# Substitutions in a minibinder against a death-on-curing family toxin

The target is a type II toxin-antitoxin system death-on-curing family toxin from Apilactobacillus.

Target sequence: MNYSDASTLLFISGNKNDILTDFQQIIKNTVLEDNPSYKNSEISTEVVIIDDDTSLIDAKIELLLNEKPIHFFDIWLSDYIKLNSLDLIKLNKDAERFMFSESYNNGLKDSDGLDAIVVGVDNSFYEMDVCPTVIDKAVYFWYKIAQKQLFHNGNKRTALLSALILLNVNGYNFKGYNYQNLDDDGVKELYNISLKIANHEMNQEELKKYVLGNLTIDFKHQDDIITHITERIKNEEDDNNE

Starting minibinder: MSFFNKSPSELTPEEREELFEFLKKHRKKDFTVSDLLADLDDDDGSSILRPFFWPRYRARRRRKK

A model of the two together, with the target as the first chain:
Amino acid sequence: MNYSDASTLLFISGNKNDILTDFQQIIKNTVLEDNPSYKNSEISTEVVIIDDDTSLIDAKIELLLNEKPIHFFDIWLSDYIKLNSLDLIKLNKDAERFMFSESYNNGLKDSDGLDAIVVGVDNSFYEMDVCPTVIDKAVYFWYKIAQKQLFHNGNKRTALLSALILLNVNGYNFKGYNYQNLDDDGVKELYNISLKIANHEMNQEELKKYVLGNLTIDFKHQDDIITHITERIKNEEDDNNE
Amino acid sequence: MSFFNKSPSELTPEEREELFEFLKKHRKKDFTVSDLLADLDDDDGSSILRPFFWPRYRARRRRKK
């Protein structure tokens, strides 16, 4: 198979080196879900970082089955689609009705605490991002919000939904989860993770391992994200050109 | 531009290069979840959860209304 003809374009947020570890796990999950017969095979990746400013691609990732290349990914590293404070307030409104069918009793209780979390997700320390990947950012929102009283009600549910939405709009699917099963046992399992976080029974590193073990890539979903971003940029240019 | 109206995975190498040049040229690239929802013209105020299912998001995103 020709490398150029076989490549899949992926739009990924993160530093070049940080993305490798998270992405290897997620690709393995995706390949095994799509091809259960590969469970007895060795699945590995090899990564080439491209430090050429003239290159359009930031990295190339080779997928290997039993040490033989079977596919290639062209990686473009870019900014992620963000959650802001308003998004989280809207999520809390929906979160109070999620699972329990209760009336909304609104709303934001600690606006400074909410703003601090939203700013904090993008913090860096000596040029080291606190949350280098969108997976780290989703884990951060889940972990921090579940331990706080930012809202009068639904804090644990808001924490869960913030992570799920951030991951999904950035091109990841949670394994075995979909919109039509929001009230089933899978959703209850995810809510119980929020309870463990709030009770200090799970730390942030353990949460990341849980999340990484349950993420897959939907390649059509990735294409839809790229198409949408492209169309939005074109529409903004048309509006600015009067 | 030859890459519009095509899925990125369906592009030729030349069209993919055009897409990347287009994306690299642009300065303002901050998007939020709210920005995406506004593009959907979503008037169902009862649930923000619909974006979870990107195929439904794509099906609801229409240029003509």

All structures and binding outcomes here are computed predictions, not measurements.

## Step 1: F22Y and R63D

Problem: How do F22Y in helix 1 and R63D in helix 3 affect the starting design?

Solution: Predicted affinity rises, and this becomes the running best. Tyrosine keeps phenylalanine's packing against target T230 and I233 and adds a hydrogen bond to E237. Position 63 makes no steady contact either way, so the hydroxyl is the likelier, though unisolated, cause.

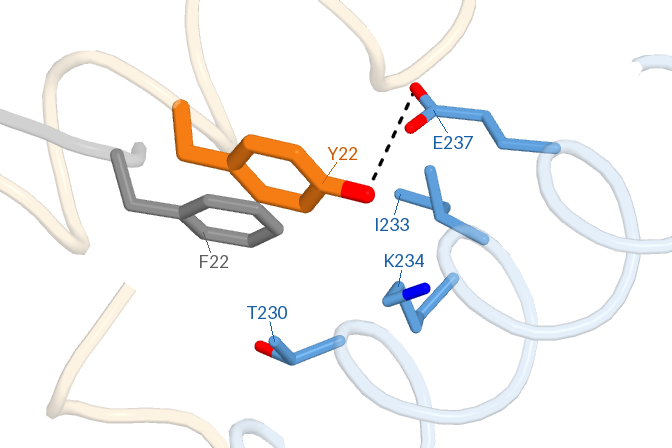
F22Y near target T230, I233 and E237, with the old side chain gray, the new orange and target residues blue. In every panel, a dashed line is a polar contact in that particular model; some don't hold up in repeat predictions, and the text doesn't count them.

## Step 2: V33G

Problem: What follows from V33G in the binder's central loop?

Solution: A weaker binder is expected, and the running best stays. Valine pairs its backbone with target K82 and rests against L83 and V169. The glycine variant cannot be placed reliably, perhaps because it loses packing and loosens the loop.

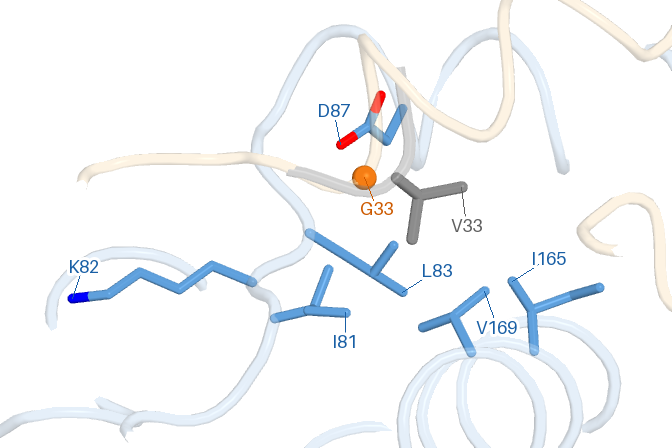
V33G near target K82, L83 and V169.

## Step 3: V33M

Problem: How does V33M fare at the same position?

Solution: It is predicted to be harmless, but is not adopted. Methionine preserves contact with target K82 and L83, exchanging V169 for D87, L91 and I165. The site seems to accept different hydrophobic shapes.

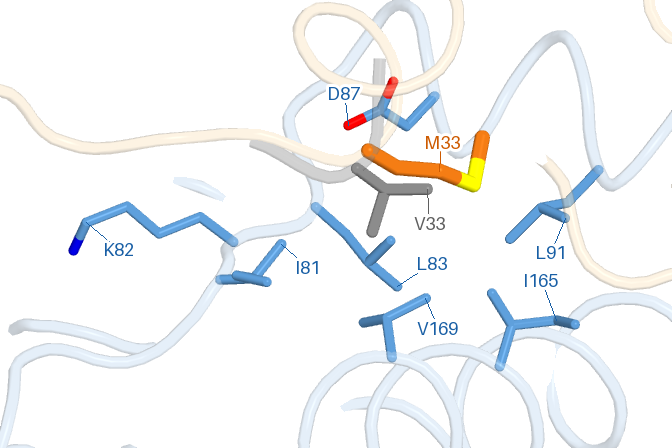
V33M near target L83, D87, L91 and I165.

## Step 4: E21P and Y22F

Problem: What do E21P and Y22F do in helix 1?

Solution: Predicted affinity falls, so both are dropped. Position 21 leaves target L56, while position 22 keeps its packing on T230 and I233 but loses the E237 hydrogen bond. Proline may also distort the helix; either substitution could be responsible.

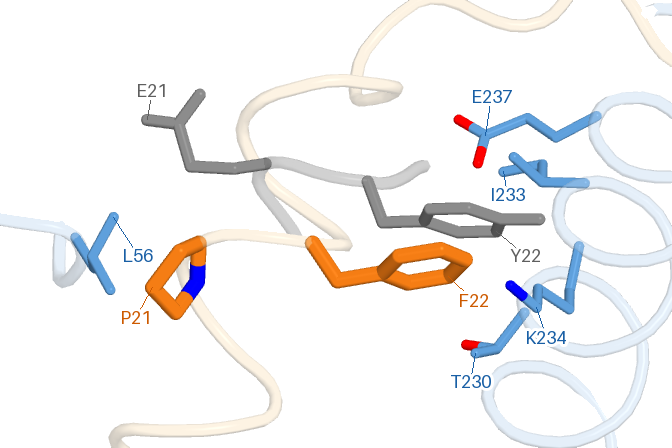
E21P and Y22F near target L56, T230, I233 and E237.

## Step 5: D30P and R58F

Problem: Do D30P in the loop and R58F in helix 3 change the prediction?

Solution: Predicted affinity holds roughly level, and the running best stands. Proline lies against target K82 as aspartate does. Arginine only grazes target E231, whereas phenylalanine meets D224 and H228, without evident net benefit.

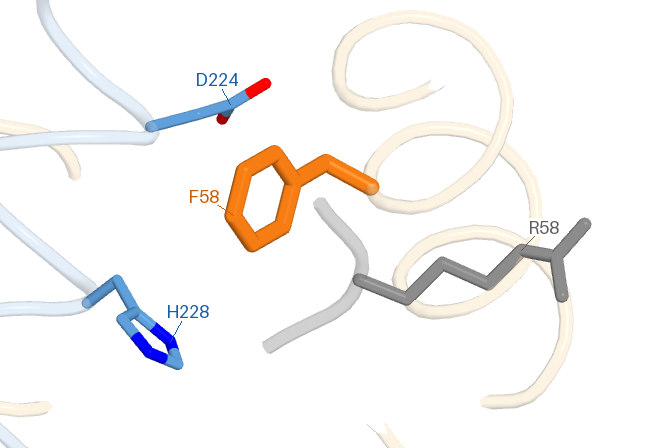
R58F near target D224 and H228, with the old binder overlaid on the new pose.

## Step 6: Y22K

Problem: What happens with Y22K in helix 1?

Solution: The variant is expected to be a far weaker binder and is discarded. No dependable pose emerges. Lysine could complement target E237, but probably cannot replace the ring's packing against T230 and I233.

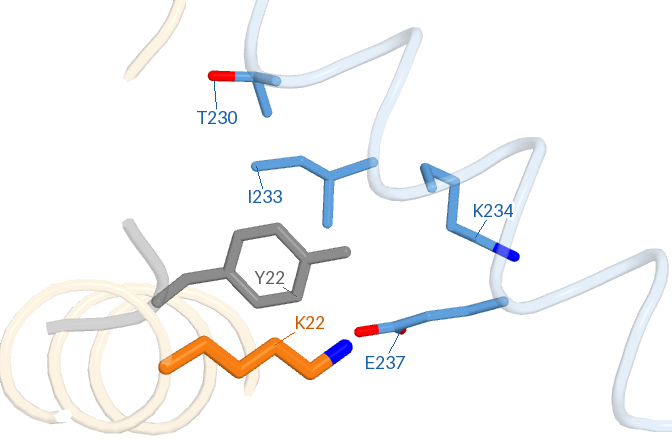
Y22K, overlaid on the earlier design's pose, near target T230, I233 and E237.

## Step 7: P51L and F53N

Problem: How do P51L in helix 2 and F53N just beyond it perform?

Solution: The pair is predicted to be helpful and joins the running best. Leucine keeps proline's contact with target V169, though not I165. Asparagine trades packing on target Y179 and Q180 for a hydrogen bond to Q180. A polar partner may suit that glutamine, and leucine may favor the helix.

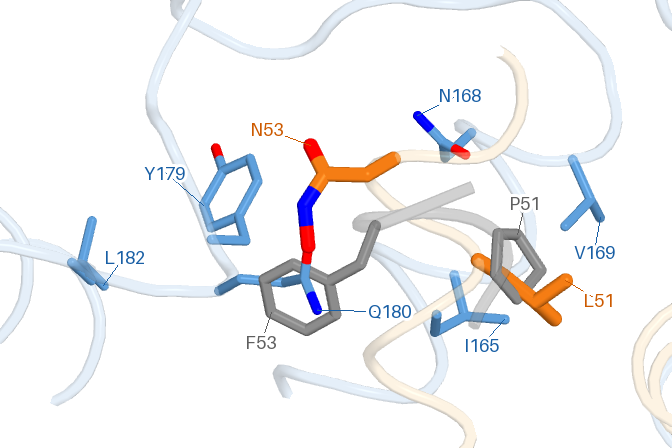
P51L and F53N near target I165, V169, Y179 and Q180.

## Step 8: R16D and L51F

Problem: What comes of R16D in helix 1 with L51F in helix 2?

Solution: Predicted affinity falls sharply, and neither is kept. Position 16 goes from brushing target S7 to touching L9, while position 51 stays on V169. Charge reversal near an acidic surface or the ring's bulk could be costly, but the contacts do not settle it.

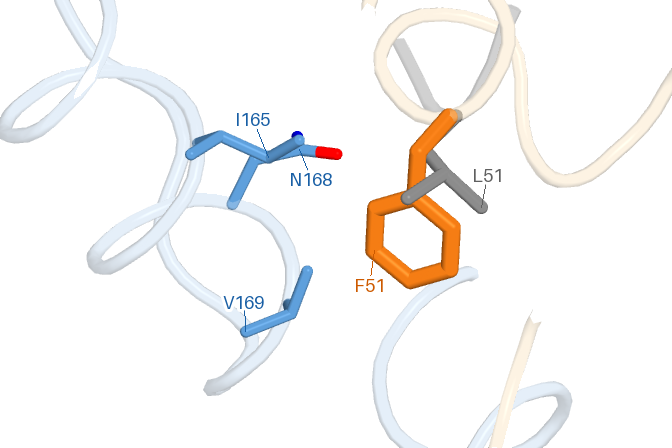
L51F near target I165, N168 and V169.

## Step 9: K29P and D35L

Problem: How does the loop respond to K29P and D35L?

Solution: These are predicted to be harmful, leaving the running best unchanged. Position 29 has no lasting contact in either form. Leucine cannot reproduce aspartate's salt bridge with target R232, a plausible cost, although proline may also reshape the loop.

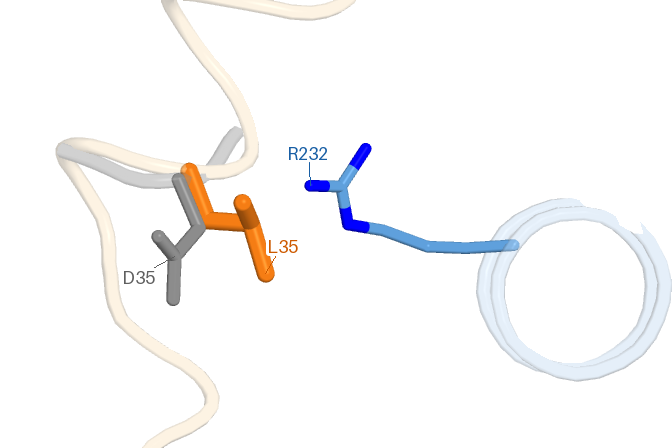
D35L near target R232.

## Step 10: S9F and F20R

Problem: What is the effect of S9F near the N-terminus and F20R in helix 1?

Solution: A much weaker binder is expected, so both are set aside. Position 9 exchanges hydrogen bonds to target D223 for packing on T8, F219 and D223. Position 20 keeps target W76 but leaves L9, gaining a salt bridge to D58 and a hydrogen bond to L56. The new contacts apparently fail to compensate.

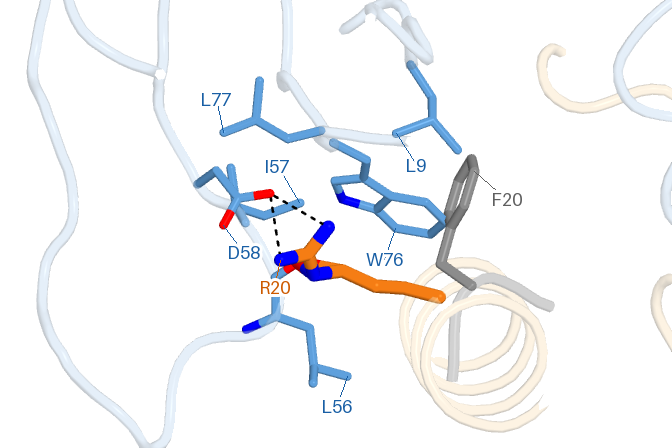
F20R near target L9, L56, D58 and W76.

## Step 11: L19Q and I48L

Problem: Where do L19Q in helix 1 and I48L in helix 2 lead?

Solution: Predicted affinity rises, giving a new running best. Position 19 moves from target T230 to I226, and its amide hydrogen-bonds to T227. Position 48 loses target I165 but retains D87, K90, L91 and D94. The polar contact may help, though neither substitution is tested alone.

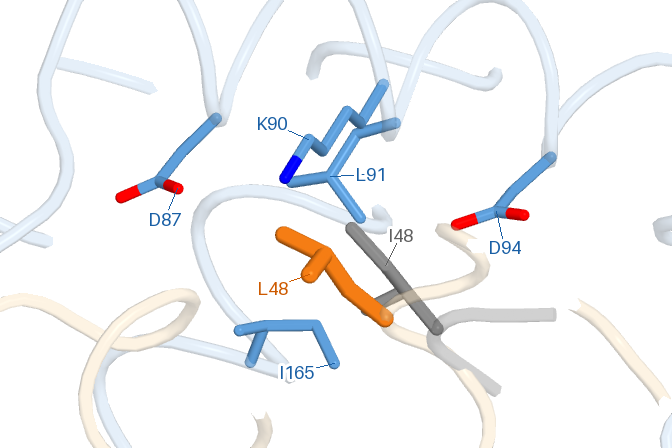
I48L near target D87, K90, L91 and D94.

## Step 12: S7Y and F31L

Problem: What do the loop substitutions S7Y and F31L bring?

Solution: Together they are predicted to be harmless, and the running best remains. Binder position 7 stays clear of the target. Leucine loses target I81 but keeps I229 and the K82 backbone pairing, suggesting that a ring is dispensable here.

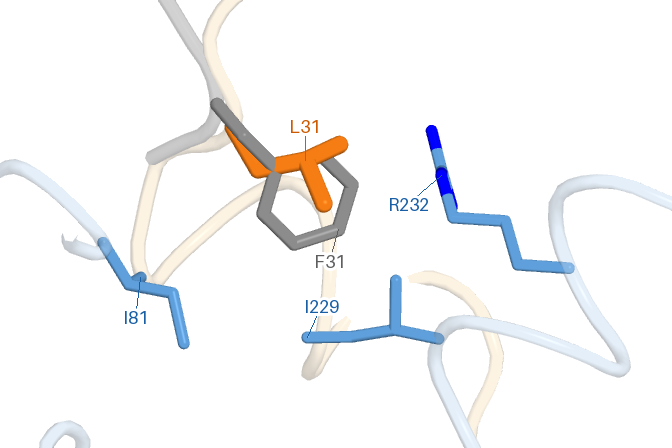
F31L near target I81 and I229.

## Step 13: R61Y

Problem: How does R61Y in helix 3 compare with the running best?

Solution: It is expected to be a stronger binder and is carried forward. Tyrosine surrenders arginine's salt bridge to target E231, keeps H228, packs against R232 and hydrogen-bonds to N235. A neutral ring with a polar tip probably suits this partly positive patch better.

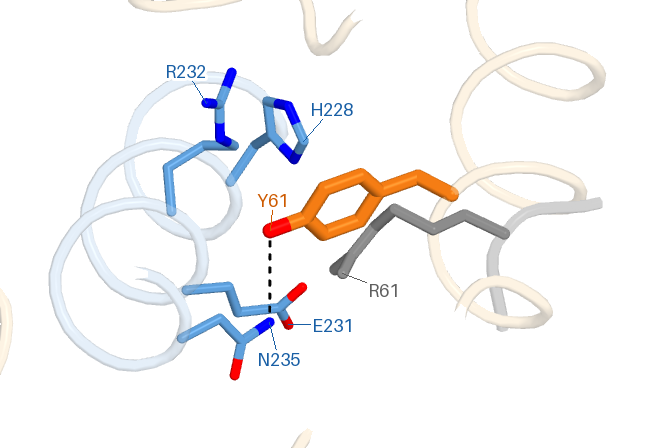
R61Y near target H228, E231, R232 and N235.

## Step 14: D30S

Problem: What does D30S do in the loop?

Solution: Predicted affinity falls steeply, so aspartate stays. Its packing on target K82 gives way to glancing contacts with D79, Y80 and K82, and binder R27 loses its hydrogen bond to target D79. Since proline is tolerated in step 5, loop shape may matter more than charge.

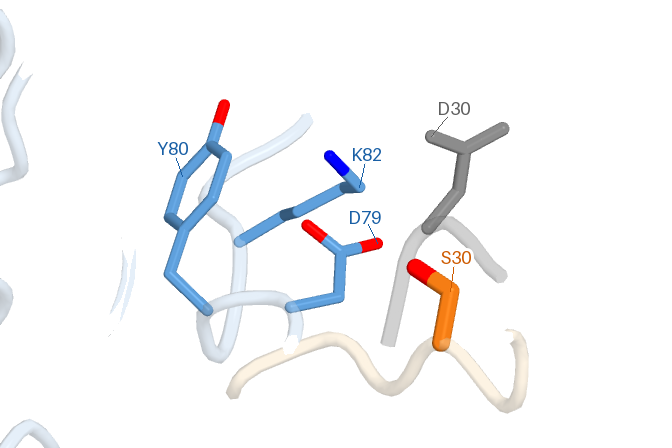
D30S near target D79, Y80 and K82.

## Step 15: L23Q and D30T

Problem: How do L23Q in helix 1 and D30T in the loop fare?

Solution: They are predicted to be very harmful and are not retained. Leucine packs on target I226 and I229; glutamine contacts W76, I229 and I233 and hydrogen-bonds to T230 and the I226 backbone. Threonine keeps target K82 and hydrogen-bonds to D79. Burying an amide may be costly, but step 14 makes position 30 suspect too.

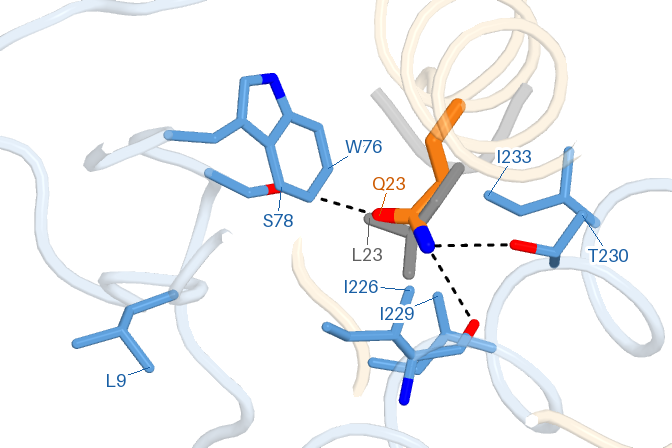
L23Q near target W76, I226, I229, T230 and I233.

## Step 16: F3L and L37Q

Problem: What results from the loop substitutions F3L and L37Q?

Solution: The variant is expected to be a far weaker binder, and the running best holds. Position 3 leaves target T230 for N35, I70 and H71, and binder F4 also relocates. Position 37 loses a marginal contact with target R232. The ring may help hold the N-terminus in place, though its role is not isolated.

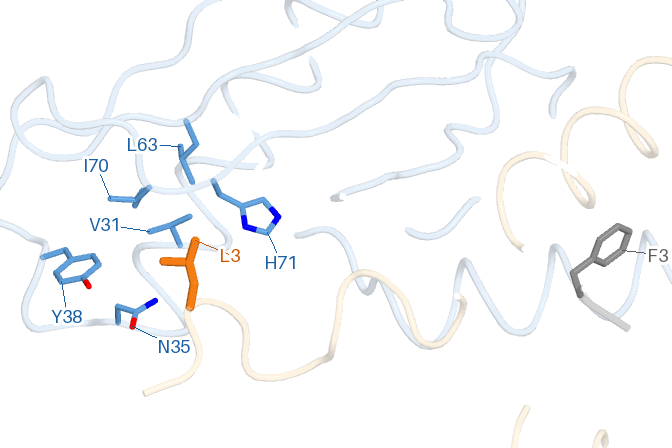
F3L near target N35, I70 and H71, with the old binder overlaid on the new pose.

## Step 17: S7F and R27K

Problem: What changes with the loop substitutions S7F and R27K?

Solution: Predicted affinity drops greatly, and both are left out. Binder position 7 remains out of contact. Arginine hydrogen-bonds to the target D79 backbone and lies along I229 and I233, while lysine holds none of these contacts. Arginine's reach and flat guanidinium group probably matter beyond its charge.

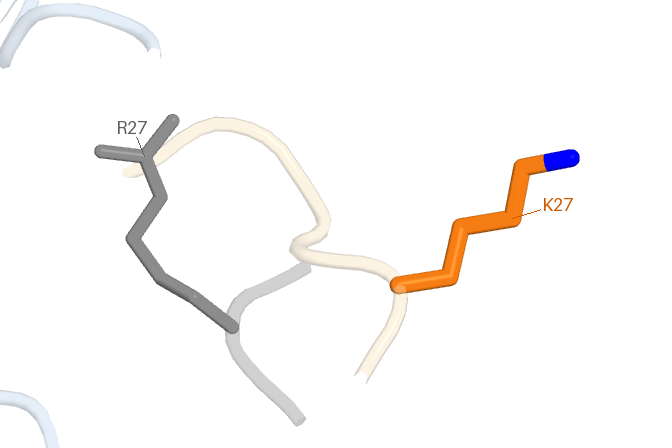
R27K, with the old binder overlaid on the new pose and no target residue close enough to draw.

## The final design

The overall best comes from step 13 and carries L19Q, F22Y, I48L, P51L, F53N, R61Y and R63D. It is expected to be a far stronger binder than the starting design, with a confidently modelled interface.

Final sequence: MSFFNKSPSELTPEEREEQFEYLKKHRKKDFTVSDLLADLDDDDGSSLLRLFNWPRYRARYRDKK

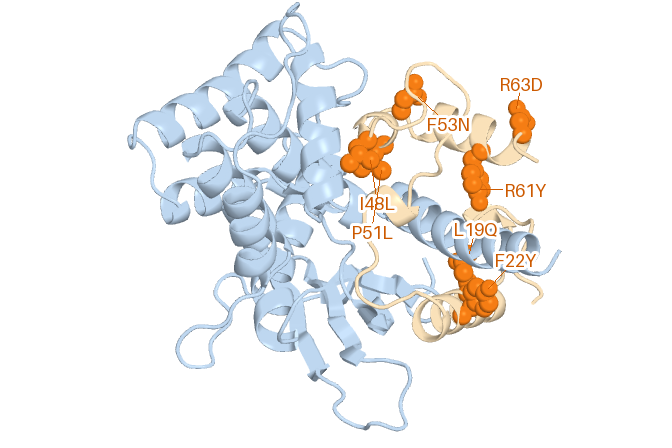
The final complex, with the target pale blue, the binder pale orange and substituted side chains as orange spheres.

## What this target wants

The predictions favor hydrophobic packing edged with hydrogen bonds. Along target I226 to I233, they favor binder F3, L23, an aromatic at 22, preferably tyrosine, and arginine at 27. Binder F20 covers target L9 and W76, while Q19 reaches T227.

In the central loop, hydrophobic residues at 31 and 33 pair their backbones with target K82, and aspartate suits 30 and 35. Binder L48, L51 and F52 cover the surface from target L91 to V169, N53 meets Q180, and Y61 suits target H228, R232 and N235.

The predictions disfavor lysine at 22, serine at 30 and glycine at 33. Paired substitutions also argue, less directly, against lysine at 27, proline at 21, and charged or polar replacements at 20 and 23, even when these add hydrogen bonds.